A site that mixes exposed aromatic and methionine side chains with charged ones poses two problems: a binder must cover the greasy patches, and it must avoid burying polar groups without partners. Here the site belongs to a NUDIX hydrolase from Edaphocola, and the binder is a 76-residue minibinder with three helices.

Target sequence: MSTLFNVRVYGIVINEQQEVLLSEEQYGKHHFVKFPGGGLDYGEGAIECIHREFEEELCLRIKHCTHFYTTDFFQKSMMDDTQIISIYYIVELEEGQEIPAHSDTGILYFHPINESLESKLSLPIDKVVGRMLENKV

Starting binder: QSAARQARRLLDLAAAGGAFVYNLDEEIQAMFQRFRREPSEDFDFDSEEFERFMEDFEEALEENEKELDEYLAARR

Modelled complex:
């Protein structure tokens, strides 16, 4: 029996209009909307991870990031017997960058932080975070 | 190699999706394990098999959301 962990690190980018950056991926006719980010590699810390993921997937550089939330409930991977831990950072991007409409994995857009955000997100863990953002005003 | 990249991204999405519910369909889990072994050669995004898999996966996500919401409400 494997007892491996899968640590995920995600970034929450909020613009001046109180909208959050989302990544929408498509597989056939199916669409999944999530916060941008990805898996922690062995040998890096969580902040190094979110910097790497943003550069690799989005071609964006981060100026500052601040811890927002780490999942505090048990979650198992849907693919195998690994345990999931998800870490979310509020991310401030370096100035003077244009956010691309297309990323390596799909399309990027800003969505209002309102009561529709939770339903827009596809993954249960992300929905919990979306609900937290809605409650913070 | 767009299909191969999409297959790897789908496996990454599934690995990160998380499941609070332990009663996942054995066929879903077996499909993911098959994709992990040979993702680029066997992946057909237009097949009826893939469509059924995605519908089952989406249903599992909805079940997990429900179970998680109940758990969080109960620990309040």
């Amino acid at each position: 029996m494997s007892t491996l962990f899968n640590v995920r690190v995600y970034g929450i980018v909020i613009n001046e209009q109180q909208e959050v950056l989302l990544s929408e991926e498509q597989y056939g006719k199916h669409h999944f909307v999530k916060f941008p980010g990805g898996g922690l590699d062995y040998g890096e810390g969580a902040i190094e991870c979110i910097h790497r993921e943003f550069e690799e997937e989005l071609c964006l550089r981060i100026k500052h990031c601040t811890h927002f939330y780490t999942t505090d409930f048990f979650q198992k991977s849907m693919m195998d017997d690994t345990q999931i831990i998800s870490i979310y950072y509020i991310v401030e991007l370096e100035e003077g960058q244009e956010i691309p409409a297309h990323s390596d994995t799909g399309i990027l857009y800003f969505h209002p932080i309102n009561e529709s955000l939770e339903s827009k997100l596809s993954l249960p863990i992300d929905k919990v975070v979306g609900r937290m953002l809605e409650n913070k005003v | 190699q767009s299909a191969a990249r999409q297959a790897r991204r789908l496996l990454d999405l599934a690995a990160a999706g998380g499941a609070f519910v332990y009663n996942l369909d054995e066929e879903i889990q077996a499909m993911f394990q098959r994709f992990r072994r040979e993702p680029s050669e066997d992946f057909d995004f237009d097949s009826e098999e893939f469509e059924r898999f995605m519908e089952d996966f989406e249903e599992a996500l909805e079940e997990n959301e429900k179970e998680l919401d109940e758990y969080l409400a109960a620990r309040r």

All structures and binding effects here are computed predictions; nothing was measured. Each round mutates the baseline, the best design so far. Residues belong to the binder unless marked as the target's.

Round 1 introduces L13A and R75L, and the model suggests that affinity falls far below the baseline's. L13 in helix 1 normally rests against target F32 and L123, while R75 in helix 3 forms a salt bridge with target D72. Removing hydrophobic bulk and a charge pair could both hurt, but the variant cannot be placed reliably, so its contacts are unknown. Both mutations are dropped.

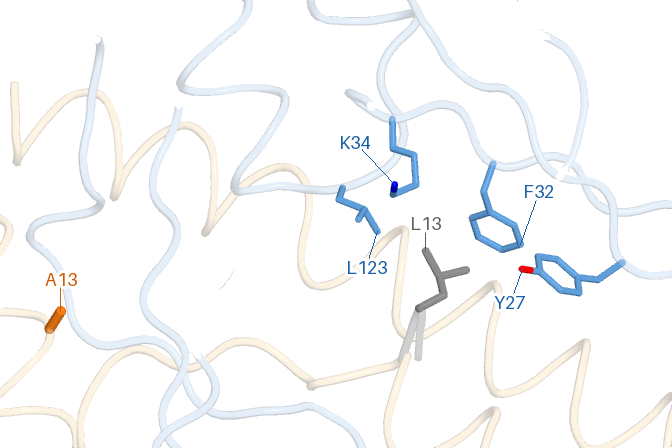
L13A, overlaid on the earlier pose near target Y27, F32, K34 and L123, with the old side chain gray, the new orange and target residues blue. Only one of the repeated predictions is pictured each time, with dashes for its possible hydrogen bonds; the description keeps to bonds found in a majority of the models.

Round 2 pairs G18E with F50Y and is predicted to reduce affinity. Glutamate in the loop after helix 1 only grazes target K76, S77 and M78, so it may bring charge without a good partner. Y50 trades packing against target Y27 for a hydrogen bond to its backbone. Either could be responsible, and the baseline stands.

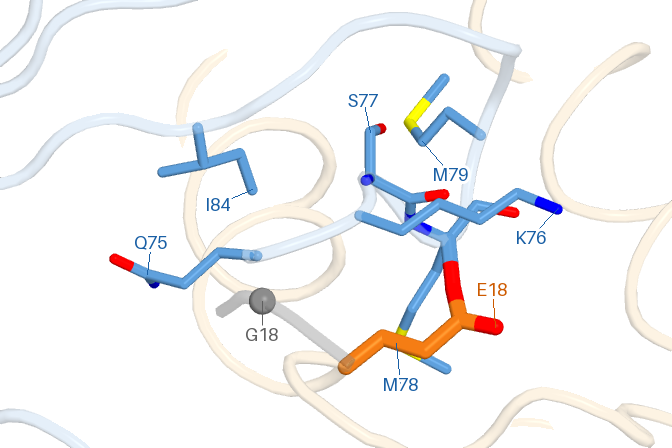
G18E beside target Q75 to M79 and I84.

In round 3, the variant with A16G, G17A and I28L is predicted to bind better than the baseline. Where glycine made glancing contact, A17 packs against target M78 and shares a backbone hydrogen bond with it. Position 16 still only brushes the target, and position 28 makes no lasting contact. A better-seated loop is a plausible explanation, though no mutation is tested alone. All three carry forward.

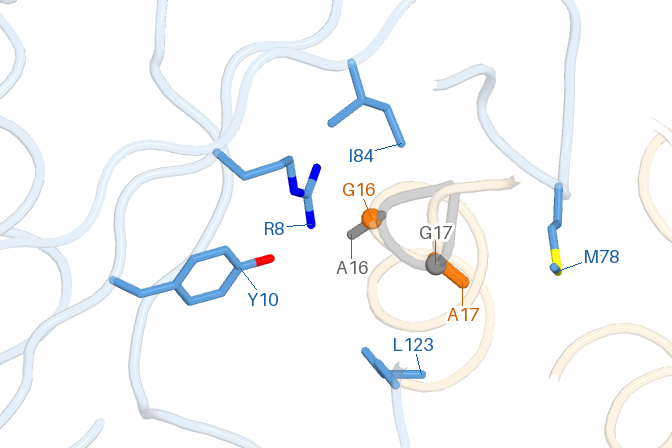
G17A and A16G with target R8, Y10, M78, I84 and L123.

Round 4 adds L10F and D56L, which strengthen the modelled association. Leucine at position 10 reaches target Y27 alone, whereas phenylalanine also meets target F32, suggesting that a broad ring suits this aromatic patch. Position 56 has no stable contact either way, so any contribution would be indirect. Both join the baseline.

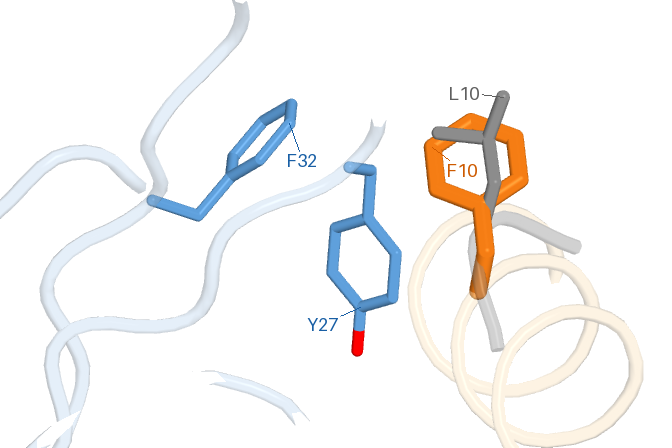
L10F with target Y27 and F32.

In round 5, the binder with R36K and E51Q roughly matches the baseline in predicted affinity. The salt bridges from R36 to target D80 and from E51 to target K29 disappear, while Q51 keeps a hydrogen bond to target H30. Both bridges seem dispensable, perhaps because water competes for these charges. Neither mutation is kept.

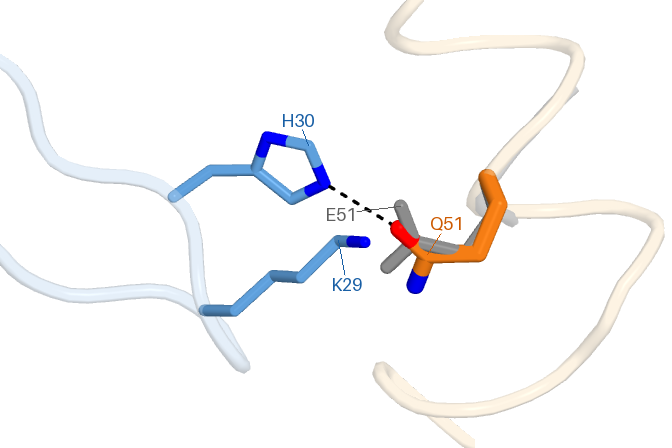
E51Q with target K29 and H30.

When round 6 applies Q6S and A17V, binding is expected to stay about the same. Serine gives up glutamine's hydrogen bond to the target Q26 backbone and its packing against target Y27. Valine preserves the contacts with target M78 and adds target L123. Gain and loss may cancel, and the baseline is unchanged.

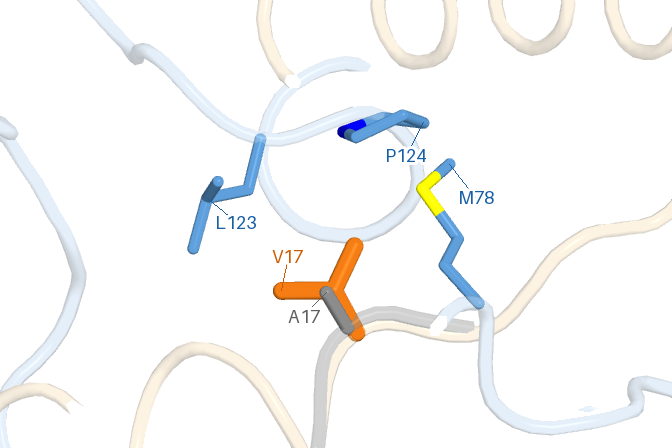
A17V with target M78, L123 and P124.

For G16Y and A17L in round 7, the model suggests lower affinity. Y16 presses against target N6 and R8, which glycine only skims, and D12 loses its backbone hydrogen bond to that arginine. L17 keeps its hydrogen bond but shifts its packing from target M78 to target L123. The combined bulk may crowd this turn, and both are discarded.

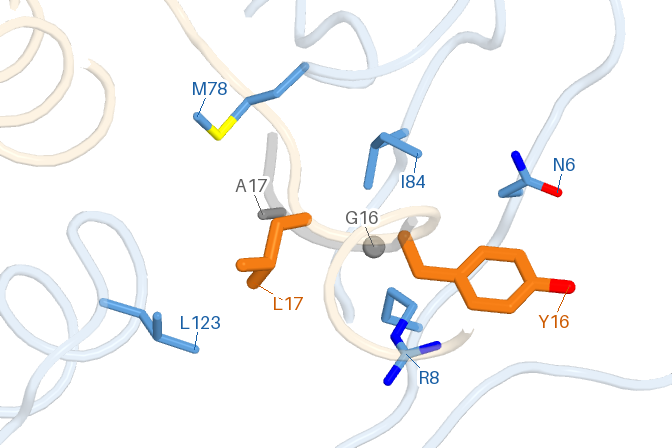
A17L and G16Y with target N6, R8, M78, I84 and L123.

Round 8 combines R36P with F45Y, and the prediction is reduced affinity. Y45 keeps target Y27 and adds target G28, while P36 loses the bridge to target D80. Round 5 tolerates that loss, so distortion of helix 2 by proline, which lacks a backbone NH, is a likelier cause. The baseline stays.

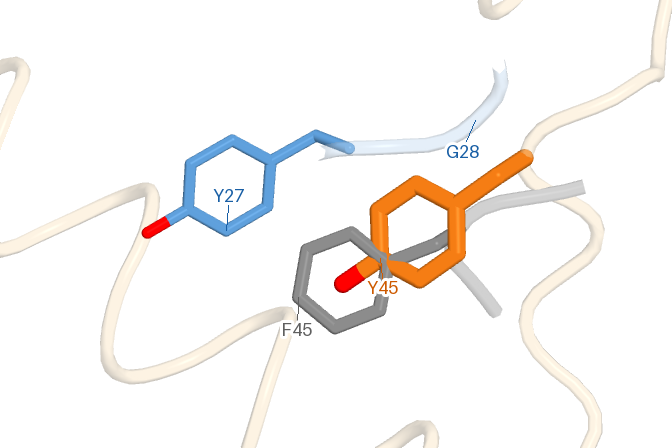
F45Y with target Y27 and G28.

With A19V, Q33R and E51D, the round 9 variant is predicted to bind worse than the baseline. V19 retains its backbone hydrogen bond to target K76 and adds packing there, while R33 finds no steady partner. The shorter D51 keeps its polar contacts but stops packing against target H30, which also loses its hydrogen bond with E58. No single cause stands out, and none is kept.

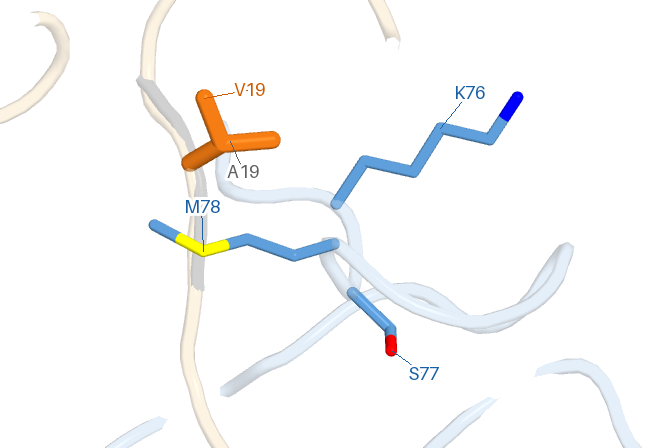
A19V with target K76, S77 and M78.

Round 10 brings D12E and L72M, which leave the computed association essentially unaltered. The longer glutamate loses aspartate's salt bridge and backbone hydrogen bond with target R8, while methionine covers target V128 as leucine does. The contacts do not explain why the losses cost so little. The baseline is retained.

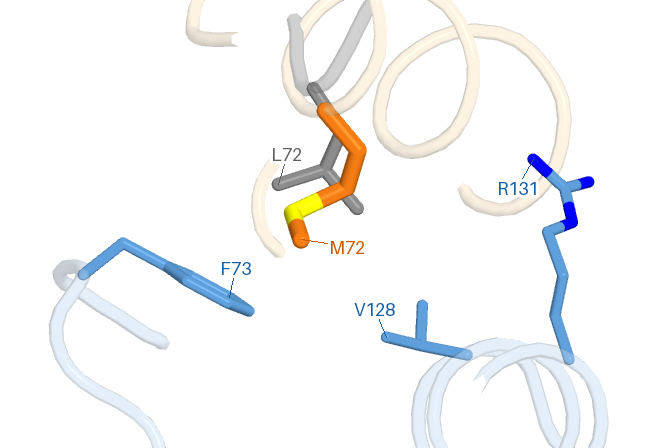
L72M with target F73, V128 and R131.

In round 11, the binder with R9L and F20V is predicted to perform about as well as the baseline. L9 sheds salt bridges to target E25 and E53, but escapes the like charge of target K34 and still lies against target Y27 and T105. V20 still meets target F73. The preserved packing may be what counts. Neither mutation carries forward.

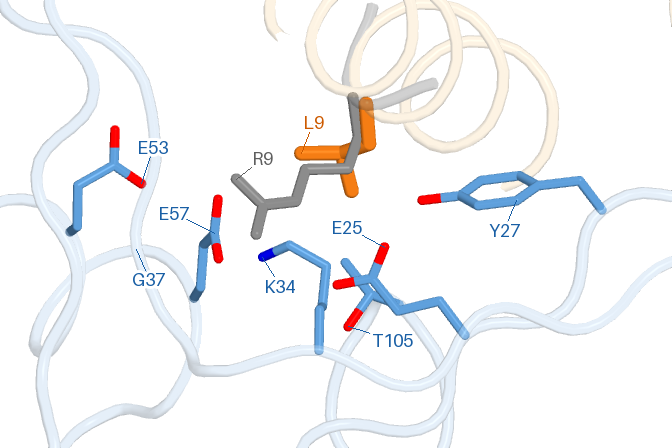
R9L with target E25, Y27, K34, E53 and T105.

When round 12 applies F10Q and L68W, predicted binding weakens sharply. Polar Q10 keeps target Y27 but loses target F32, echoing the aromatic preference inferred in round 4. W68 adds target I125 to leucine's contacts with target F73, P124 and V128, yet E65 slips off that proline, so tryptophan may be too bulky. The effects cannot be separated, and both mutations are dropped.

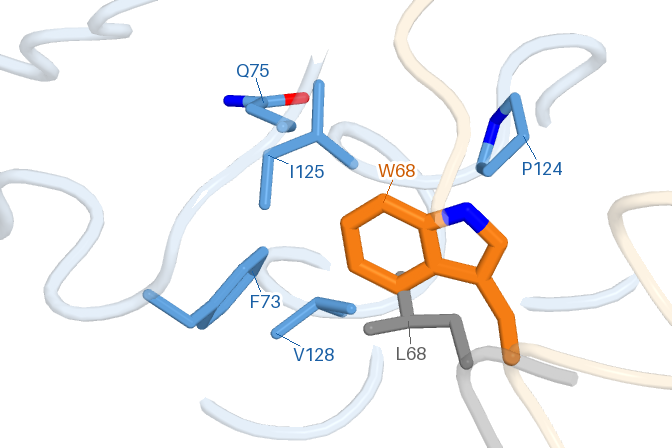
L68W with target F73, P124, I125 and V128.

Round 13 tests G18Y and Q29L, and the model suggests that affinity drops. Tyrosine gains packing against target F73, Q75 and I125, but may displace its surroundings, since L24 loses target K76. L29 still touches target M79 but cannot reproduce glutamine's hydrogen bond to the target M78 backbone. The baseline holds.

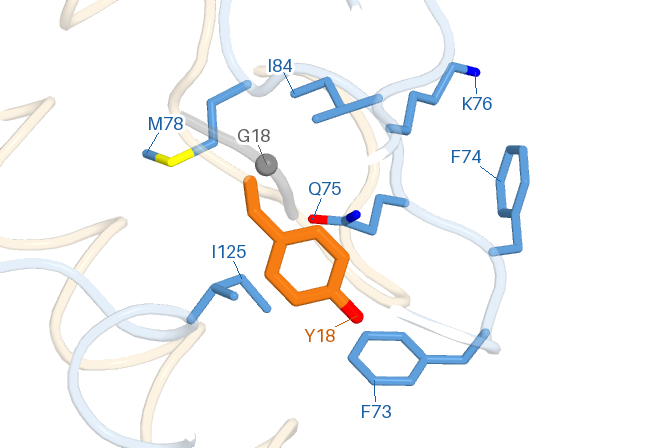
G18Y with target F73, Q75, K76, M78 and I125.

Round 14, with G18S and E58T, is predicted to be roughly affinity-neutral. Serine hydrogen-bonds to target Q75 and nestles against it and target I84, while T58 loses glutamate's hydrogen bond to target H30. Position 18 apparently has room for a small side chain. Neither mutation is adopted.

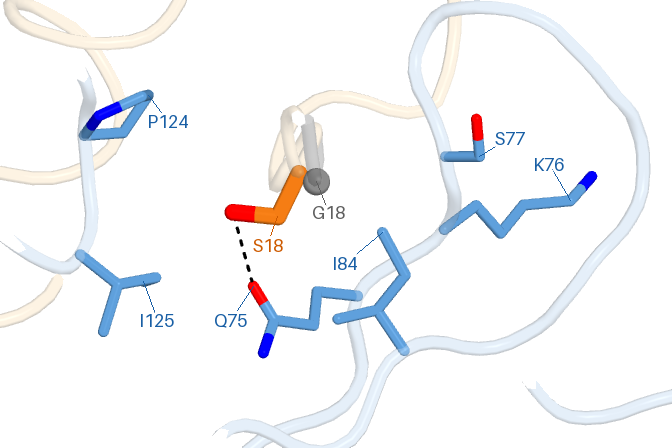
G18S with target Q75, K76, S77 and I84.

In round 15, A19V and Y22V give worse predicted binding than the baseline. V22 loses tyrosine's contact with target F74, although that contact also vanishes harmlessly in round 10. V19 again adds packing against target K76 within a weaker variant, so its branched side chain may strain the loop, though it is never tested alone. Both are set aside.

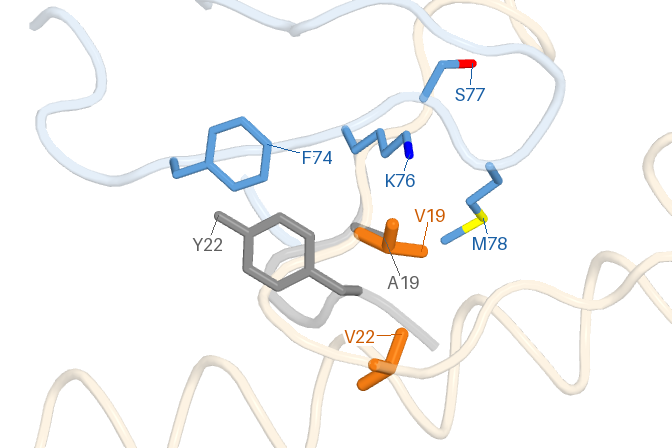
A19V and Y22V with target F74, K76, S77 and M78.

Round 16 introduces V21G and N64T, which strengthen the predicted association. Position 21 has no stable target contact before or after, and threonine meets target M78 and P124 just as asparagine does. Elsewhere, A60 gains target M78, while Y22 and F50 lose their packing. Glycine may relax the loop, or threonine may better suit its nonpolar neighbours; the contacts do not settle it. Both are kept.

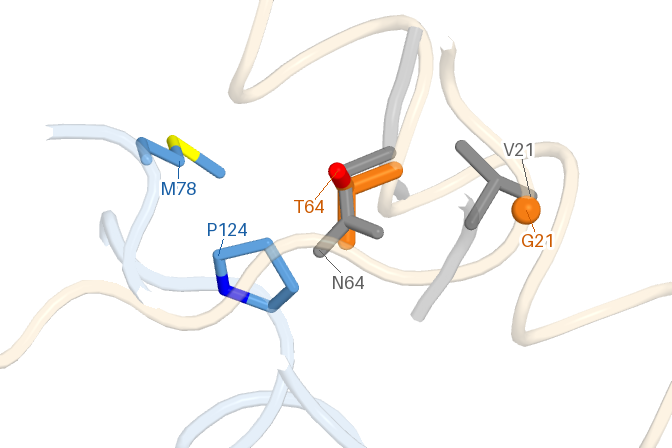
N64T and V21G with target M78 and P124.

This last baseline is the best design, carrying L10F, A16G, G17A, V21G, I28L, D56L and N64T. It is predicted to bind far better than the start, with a confidently modelled interface.

Final binder: QSAARQARRFLDLAAGAGAFGYNLDEELQAMFQRFRREPSEDFDFDSEEFERFMELFEEALEETEKELDEYLAARR

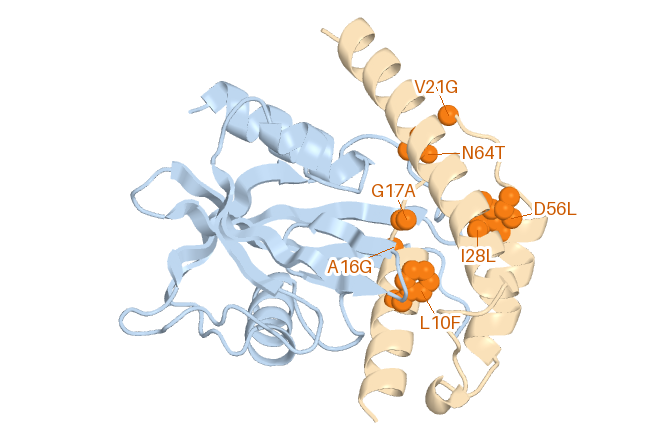
The final complex, with the target pale blue, the binder pale orange and side chains that differ from the start as orange spheres.

For this target, the predictions favor nonpolar cover over three patches. An aromatic F10, with L13, M54 and F57, covers the region of target Y27 and F32. A17, the binder's own F32, F57 and T64 surround target M78 and M79. Leucines 61, 68 and 72 line the surface formed by target F73, L123, P124 and V128.

They also favor small residues at positions 16 to 19, where the backbone hydrogen-bonds to target K76 and M78, and possibly a hydrogen-bonding side chain at 29. The salt bridges at 9, 12, 36 and 51 appear negotiable. Because mutations always come in groups, the cautions are inferences: avoid bulk at 16 to 19 or 68, proline in helix 2, a polar residue at 10, and removing L13 and R75 together.